User: Which surface of the peptide methionine sulfoxide reductase MsrB does this minibinder cover?

Target: MKPNYILLLDFAAVFSYLSFVTGSAAQSGAHTPQNTPAVSGKTWHGSTLPDKEELKAKLSPLQFAVTQHDETEPPFKNEYWDNKQPGIYVDIVSGEPLFSSTHKYDSGTGWPSFYQPLAAGHIVEKEDRGLFFTRTEVRGRLADSHLGHVFSDGPPPTGLRYCINSAALRFIPADALDKECYGELLYLFDQ

Starting binder: MSEEEKIRRQLFRVAQGNDYDFSSLSREGRKKAAKILRKEIRTSQSPREYAILKKVLMELLKA

Predicted starting complex, target first:
């Protein structure tokens, strides 16, 4: 009843207006994601996405159930909930980079949790009706894999918690990025 | 409307009203309601939703 949600109003963020100076880069991006169904799509590296029978053969039953049937794995009994290694998490079906360890935090929920995706255009958010609340489902853009949900109870800077099933992800350690053909993401780990 | 939809609406009504009156559900309806609640509890990634689900289930099992 009494949340006092006042008062975080007055952030005058002075961003240099470089964004207006560079103008409308909307059409230039090699990275203008489309909300295109996965059926006609490709993996991150350009191969044809596997069909359901191929996925059933390649994925564990839990990975298949999570990504293809929107199930949720058990908390605290999944591969990455407590993984603290630097690296990225890619879509286990498409290889699409979805999350970075640099945005990962311990939410206490027992699932891998991130305060933002690697790139907003790599995920799709959809309304999902629960019993008592409408939730926001998160899916991978390329493969249309179920990933998990996003909530507004997360930490700064975003206030968001992307609560993701490990079974939808494959972890690539930072020192393997170049070898795995994700070398463009090494900048995330330049210290 | 499916029987599952009717049960889900009753569960929503109960939680919203905080009265925990399950008298509109038959014995089989209560069994199905408990099954639905347990599944939702296992998949709930929201602490707020989880707490409400657990409370409704506890009250259903008392009834």
């Amino acid at each position: 009843m009494k949340p006092n949600y006042i008062l975080l109003l007055d952030f005058a963020a002075v961003f240099s207006y470089l964004s207006f100076v560079t103008g409308s880069a909307a059409q230039s991006g090699a990275h203008t994601p489309q909300n295109t169904p996965a059926v006609s799509g490709k993996t991150w590296h350009g191969s044809t996405l596997p069909d359901k029978e191929e996925l059933k053969a390649k994925l564990s039953p839990l990975q298949f159930a999570v990504t293809q049937h929107d199930e949720t794995e058990p908390p605290f009994k999944n591969e990455y909930w407590d993984n603290k290694q630097p690296g990225i998490y890619v879509d286990i079906v498409s290889g699409e980079p979805l999350f970075s360890s640099t945005h990962k935090y311990d939410s206490g929920t027992g699932w891998p949790s991130f305060y933002q995706p690697l790139a907003a255009g790599h995920i799709v958010e959809k309304e999902d009706r629960g019993l008592f609340f409408t939730r926001t489902e998160v899916r991978g853009r390329l493969a249309d894999s179920h990933l998990g949900h996003v909530f507004s109870d997360g930490p700064p800077p975003t206030g968001l918690r992307y609560c993701i099933n490990s079974a939808a992800l494959r972890f690539i350690p930072a020192d393997a990025l170049d070898k795995e053909c994700y070398g463009e993401l090494l900048y995330l780990f330049d210290q | 409307m499916s029987e599952e939809e009717k049960i889900r609406r009753q569960l929503f009504r109960v939680a919203q009203g905080n009265d925990y009156d399950f008298s509109s559900l038959s014995r089989e309806g209560r069994k199905k309601a408990a099954k639905i609640l347990r599944k939702e509890i296992r998949t709930s990634q929201s602490p707020r939703e989880y707490a409400i689900l657990k409370k409704v289930l506890m009250e259903l099992l008392k009834a």

Model: Its three helices gather around a hydrophobic target loop of Leu131, Phe132 and Phe133. Nearby, binder Gln45 nestles among target Thr72, Trp111, Phe151 and Cys163, while binder Glu49 forms a salt bridge with target Arg135. All structures and binding effects here come from computation, not measurement.

User: Binder Ser44, in a loop, grazes target Trp111. Does the Ser44 to Gln variant retain less affinity than the starting design?

Model: No, it is predicted to hold more, and becomes the running best. Gln44 brushes target Trp111, Phe133 and Arg135, and the pose shifts. Target Phe132 loses binder Ile52 but gains packing from Glu40 and a hydrogen bond from Gln16 to its backbone, while binder Leu53 reaches target Phe133. This reseating probably explains the gain.

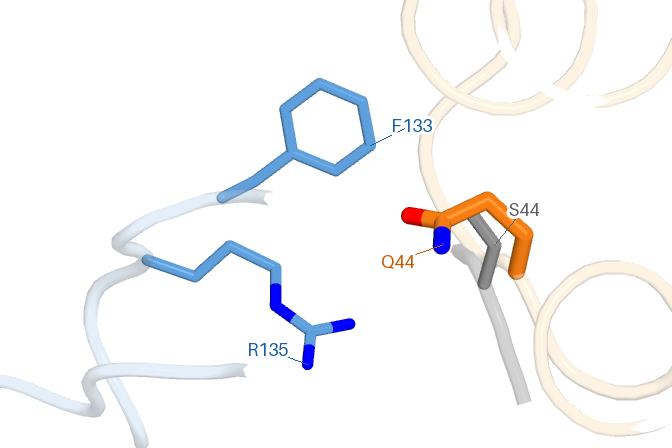
Binder Ser44 to Gln, with the old side chain gray, the new one orange, and target Phe133 and Arg135 blue. The close-ups each come from a single predicted structure, whose polar contacts are dashed; some don't hold up in repeat predictions, and the text doesn't count them.

User: Binder Ile36 skims target Leu131 and Phe132, and Glu49 rests against target Phe133 and Arg135. Tell me if Ile36 to Val with Glu49 to Asp compromises binding.

Model: Yes, predicted binding is badly compromised. Val36 loses target Phe132, Asp49 loses target Arg135, and binder Gln16's hydrogen bond and Glu40's contact with target Leu131 disappear. Either shorter side chain may lack the necessary reach.

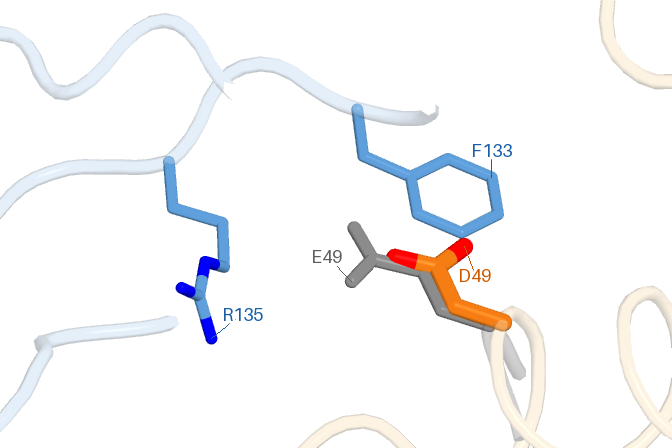
Binder Glu49 to Asp, with target Phe133 and Arg135.

User: Binder Arg8 touches target Leu131, and Ile52, like Glu49, touches target Phe133. Suppose someone combines Arg8 to Lys, Glu49 to Ser and Ile52 to Val. Is that an upgrade?

Model: No, a large predicted downgrade, with no reliable placement of the binder. Losing the acid beside target Arg135 is one plausible cause among the three.

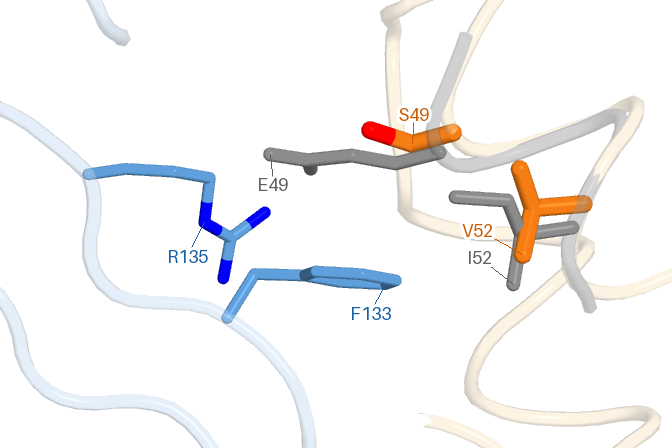
Binder Glu49 to Ser and Ile52 to Val, overlaid on the earlier pose, with target Phe133 and Arg135.

User: Binder Leu11 meets target Phe132, while Gln44 and Ile52 border target Phe133. Does a design with Leu11 to Val, Gln44 to Leu and Ile52 to Met retain less affinity than the running best?

Model: Yes, far less is predicted. Val11 and Met52 keep those partners and Leu44 leans on target Phe133, but binder Gln16 loses its hydrogen bond. The altered shapes may fit the loop less precisely.

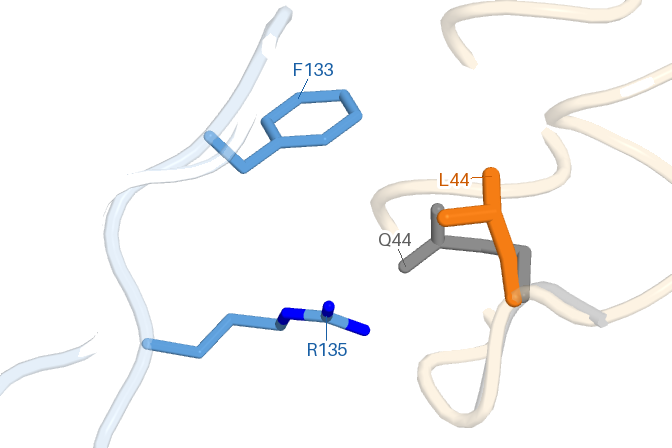
Binder Gln44 to Leu, with target Phe133 and Arg135.

User: Binder Arg8 and Phe12 lie against target Leu131 and Phe132, respectively. Tell me if Arg8 to Lys with Phe12 to Tyr compromises binding.

Model: It doesn't; it strengthens predicted binding, and both substitutions join the running best. Each keeps its partner, fitting the conserved charge and aromatic ring, so the contacts don't explain the gain.

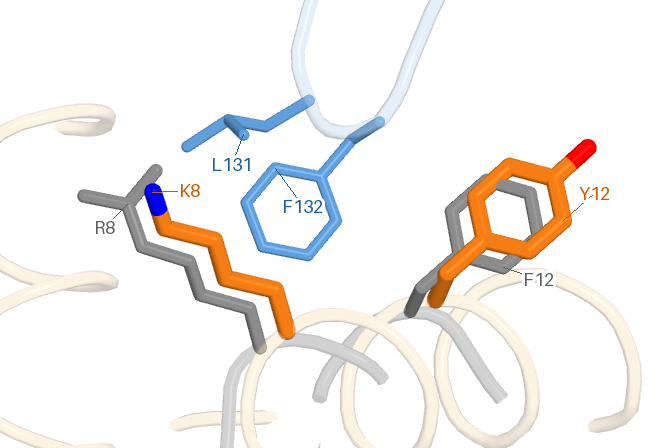
Binder Phe12 to Tyr and Arg8 to Lys, with target Leu131 and Phe132.

User: Binder Ala34 has no steady contact, Thr43 touches target Thr72, and Gln45 hydrogen-bonds to target His149 and, through its backbone, Arg161. Would Ala34 to Lys, Thr43 to Lys and Gln45 to Met be an upgrade?

Model: No, a steep computed downgrade, without a dependable pose. Methionine lacks glutamine's hydrogen-bonding amide, which may matter, though the lysines could contribute.

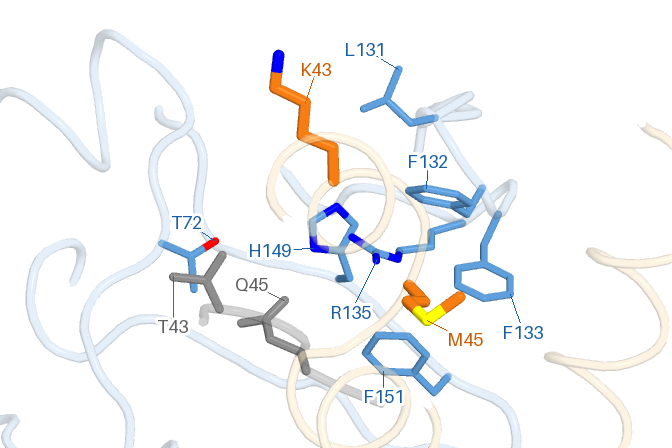
Binder Gln45 to Met and Thr43 to Lys, overlaid on the earlier pose, with target residues including Thr72, His149 and Phe151.

User: Binder Ile52 contacts target Phe133, and Leu53 contacts both loop phenylalanines. Does Ile52 to Val with Leu53 to Phe leave less affinity?

Model: Yes, much less is expected. The pose shifts, neither new residue holds a steady contact, and binder Gln16's hydrogen bond goes. Shrinking one side chain while enlarging its neighbor probably spoils the fit.

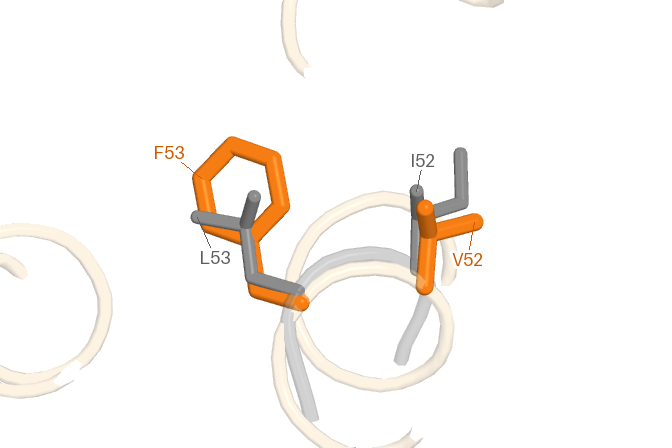
Binder Leu53 to Phe and Ile52 to Val, with the old binder overlaid on the new pose.

User: Binder Pro47 sits against target Thr109. Tell me if Pro47 to Gln compromises binding.

Model: Yes, severely, in the prediction. Gln47 finds no lasting partner. Proline's rigid ring likely supplies both a compact contact and a well-defined start to the third helix.

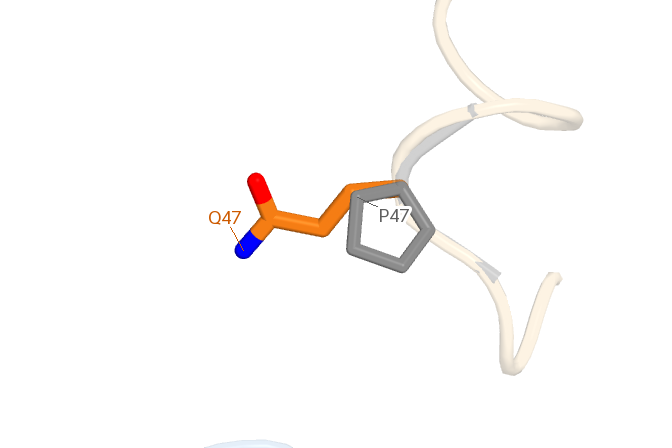
Binder Pro47 to Gln, with the old binder overlaid on the new pose.

User: Binder Ile36 now presses on target Phe132, and Glu40 on target Leu131 and Phe132. Suppose the substitutions are Ile36 to Val and Glu40 to Leu. Is that an upgrade?

Model: No, a major predicted downgrade, and no trustworthy pose emerges. Valine's shorter reach or leucine's branching may disturb the second helix's fit against the loop.

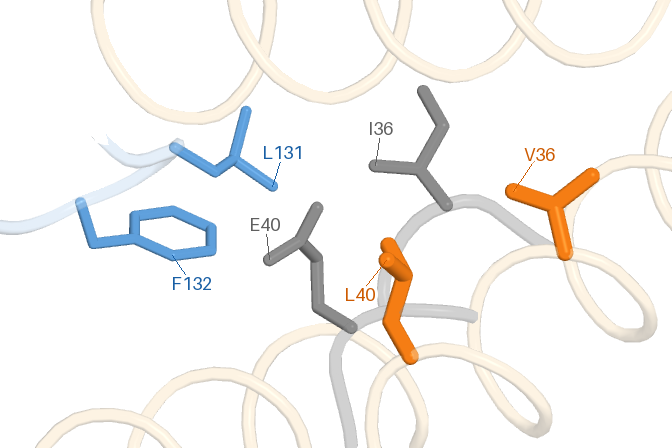
Binder Glu40 to Leu and Ile36 to Val, with target Leu131 and Phe132.

User: Binder Glu49 touches target Phe133 and forms a salt bridge with target Arg135. Does the Glu49 to Met variant retain less affinity?

Model: Yes, far less as modelled, with its placement uncertain. Methionine offers length without charge, so this lone substitution suggests the salt bridge matters.

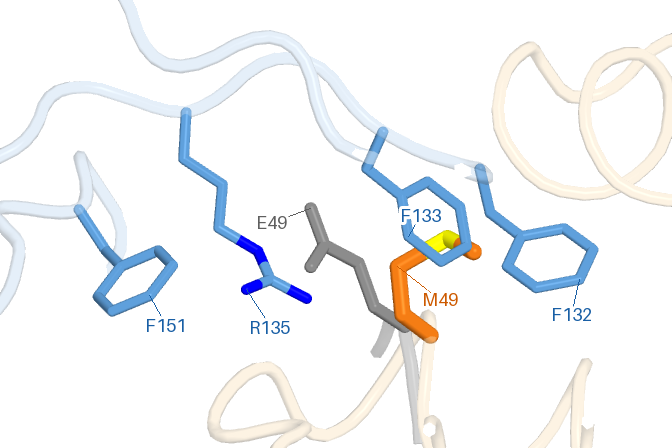
Binder Glu49 to Met, overlaid on the earlier pose, with target Phe132, Phe133, Arg135 and Phe151.

User: Binder Gln44 now hydrogen-bonds to target Arg135, Glu49's partner, while Glu40 flanks the target loop. Tell me if Glu40 to Lys, Gln44 to Arg and Glu49 to Tyr compromise binding.

Model: Yes, predicted binding suffers greatly, and no convincing pose remains. Removing two acids and adding two positive charges probably suits the surface around target Arg135 poorly.

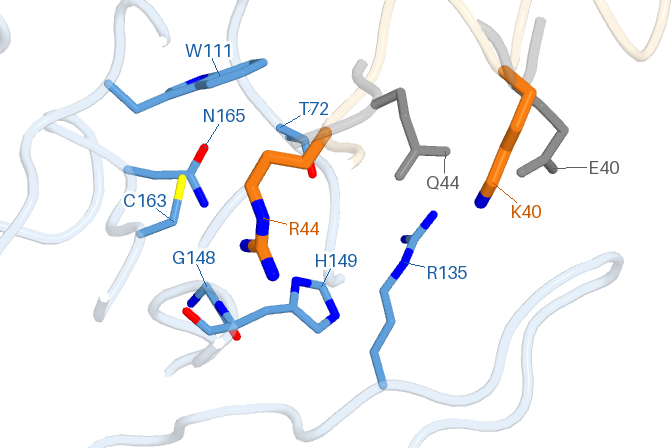
Binder Glu40 to Lys and Gln44 to Arg, overlaid on the earlier pose, with target residues including Trp111, Arg135 and His149.

User: Binder Leu11 touches target Phe132, and Gln45 bonds to target His149 and Arg161. Would Leu11 to Ile with Gln45 to Ile be an upgrade?

Model: No, a predicted downgrade. Ile11 keeps its contact, but Ile45 only grazes target Arg135, Phe151 and Arg161. The pose shifts, with binder Ile7 and Gln10 meeting the loop instead of Lys8, Tyr12 and Gln16. Branched, nonpolar isoleucine seems a poor stand-in for a slender amide.

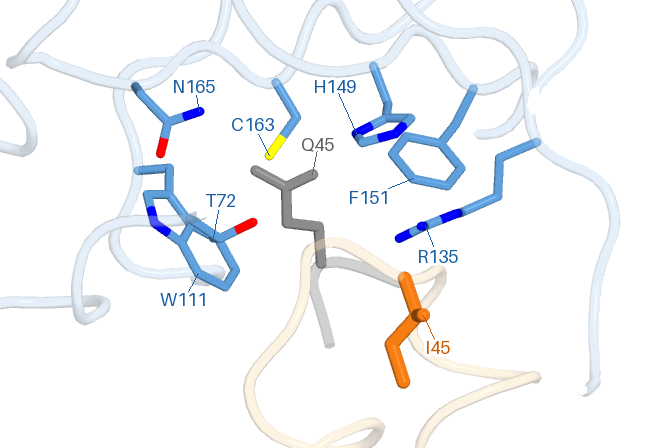
Binder Gln45 to Ile, with target residues including Trp111, His149 and Phe151.

User: Binder Ala15, Leu37 and Leu53 all touch target Phe132. Do Ala15 to Leu, Leu37 to Ile and Leu53 to Phe leave less affinity?

Model: Yes, far less is predicted. Ile37 and Phe53 keep their partners, but Leu15 has none, and binder Ile7 and Gln10 again take over from Lys8, Tyr12 and Gln16. Extra bulk may displace the first helix.

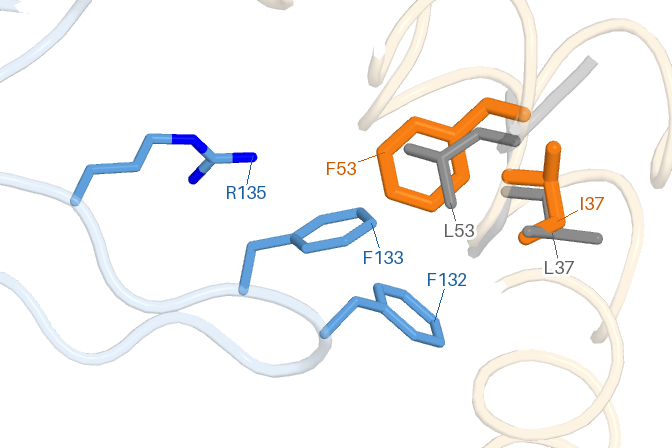
Binder Leu53 to Phe and Leu37 to Ile, with target Phe132, Phe133 and Arg135.

User: Binder Lys8 touches target Leu131, Ala15 touches target Phe132, and Glu28 has no regular partner. Tell me if Lys8 to Arg, Ala15 to Val and Glu28 to Ser compromise binding.

Model: They don't; modelled binding strengthens, making this the running best. Arg8 keeps target Leu131, Ser28 stays unengaged, and Val15 reaches both target Phe132 and Phe133. Valine may fill a small gap, though its effect isn't isolated.

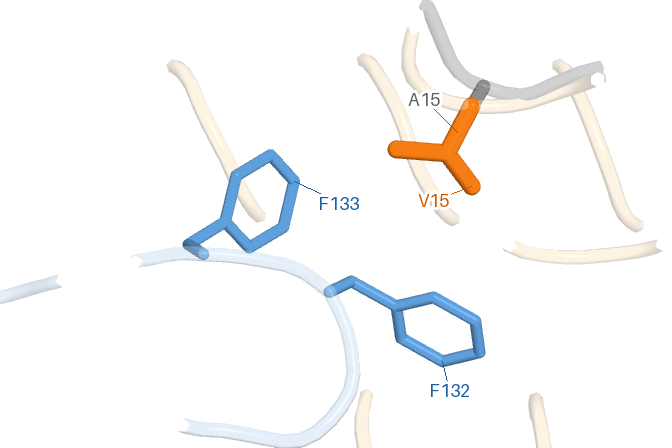
Binder Ala15 to Val, with target Phe132 and Phe133.

User: With binder Arg8 on target Leu131 and Gln45 bonded to target His149 and Arg161, would Arg8 to Lys and Gln45 to Met be an upgrade?

Model: No, a computed downgrade. Met45 keeps only the backbone bond to target Arg161. The pose shifts, and binder Lys8, Tyr12 and Val15 leave the loop as Ile7 and Gln10 arrive. Since an improved design also carries Lys8, losing the amide is the likelier cause.

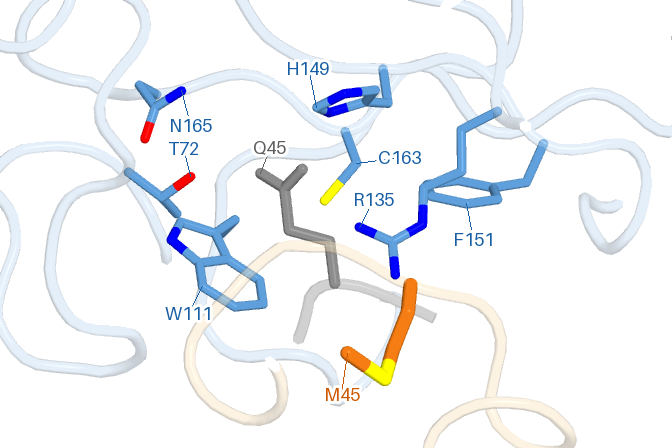
Binder Gln45 to Met, with target residues including Trp111, His149 and Phe151.

User: Which design is best overall, and what does this target want?

Model: The best carries Phe12 to Tyr, Ala15 to Val, Glu28 to Ser and Ser44 to Gln. It is predicted to bind far better than the start, with a confidently modelled interface.

Final binder: MSEEEKIRRQLYRVVQGNDYDFSSLSRSGRKKAAKILRKEIRTQQSPREYAILKKVLMELLKA

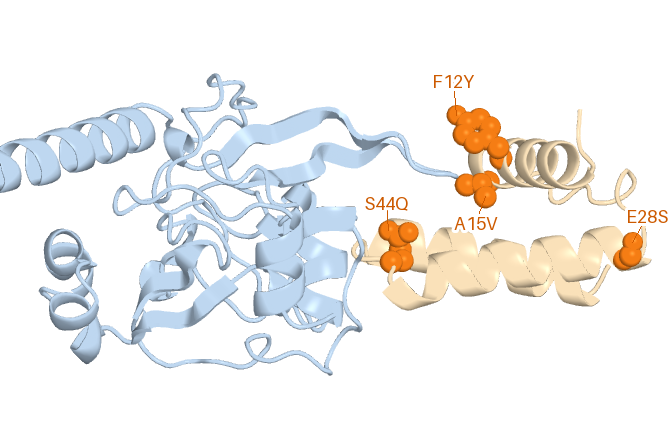
The final complex, with the target pale blue, the binder pale orange, and side chains differing from the start as orange spheres.

The predictions favor a snug, largely hydrophobic cradle for target Phe132 and Phe133, built from binder Leu11, Tyr12, Val15, Ile36, Leu37, Ile52 and Leu53. At its edge, the long binder side chains Arg8 and Glu40 cover target Leu131, and binder Gln16 hydrogen-bonds to the loop's backbone.

On the binder they also favor glutamine at 44, the Gln45 amide for target His149, proline at 47 against target Thr109, and a full-length glutamate at 49 beside target Arg135. They argue against nonpolar replacements at 45 or 49 and against combinations that shorten Ile36 or Ile52 or enlarge Leu53.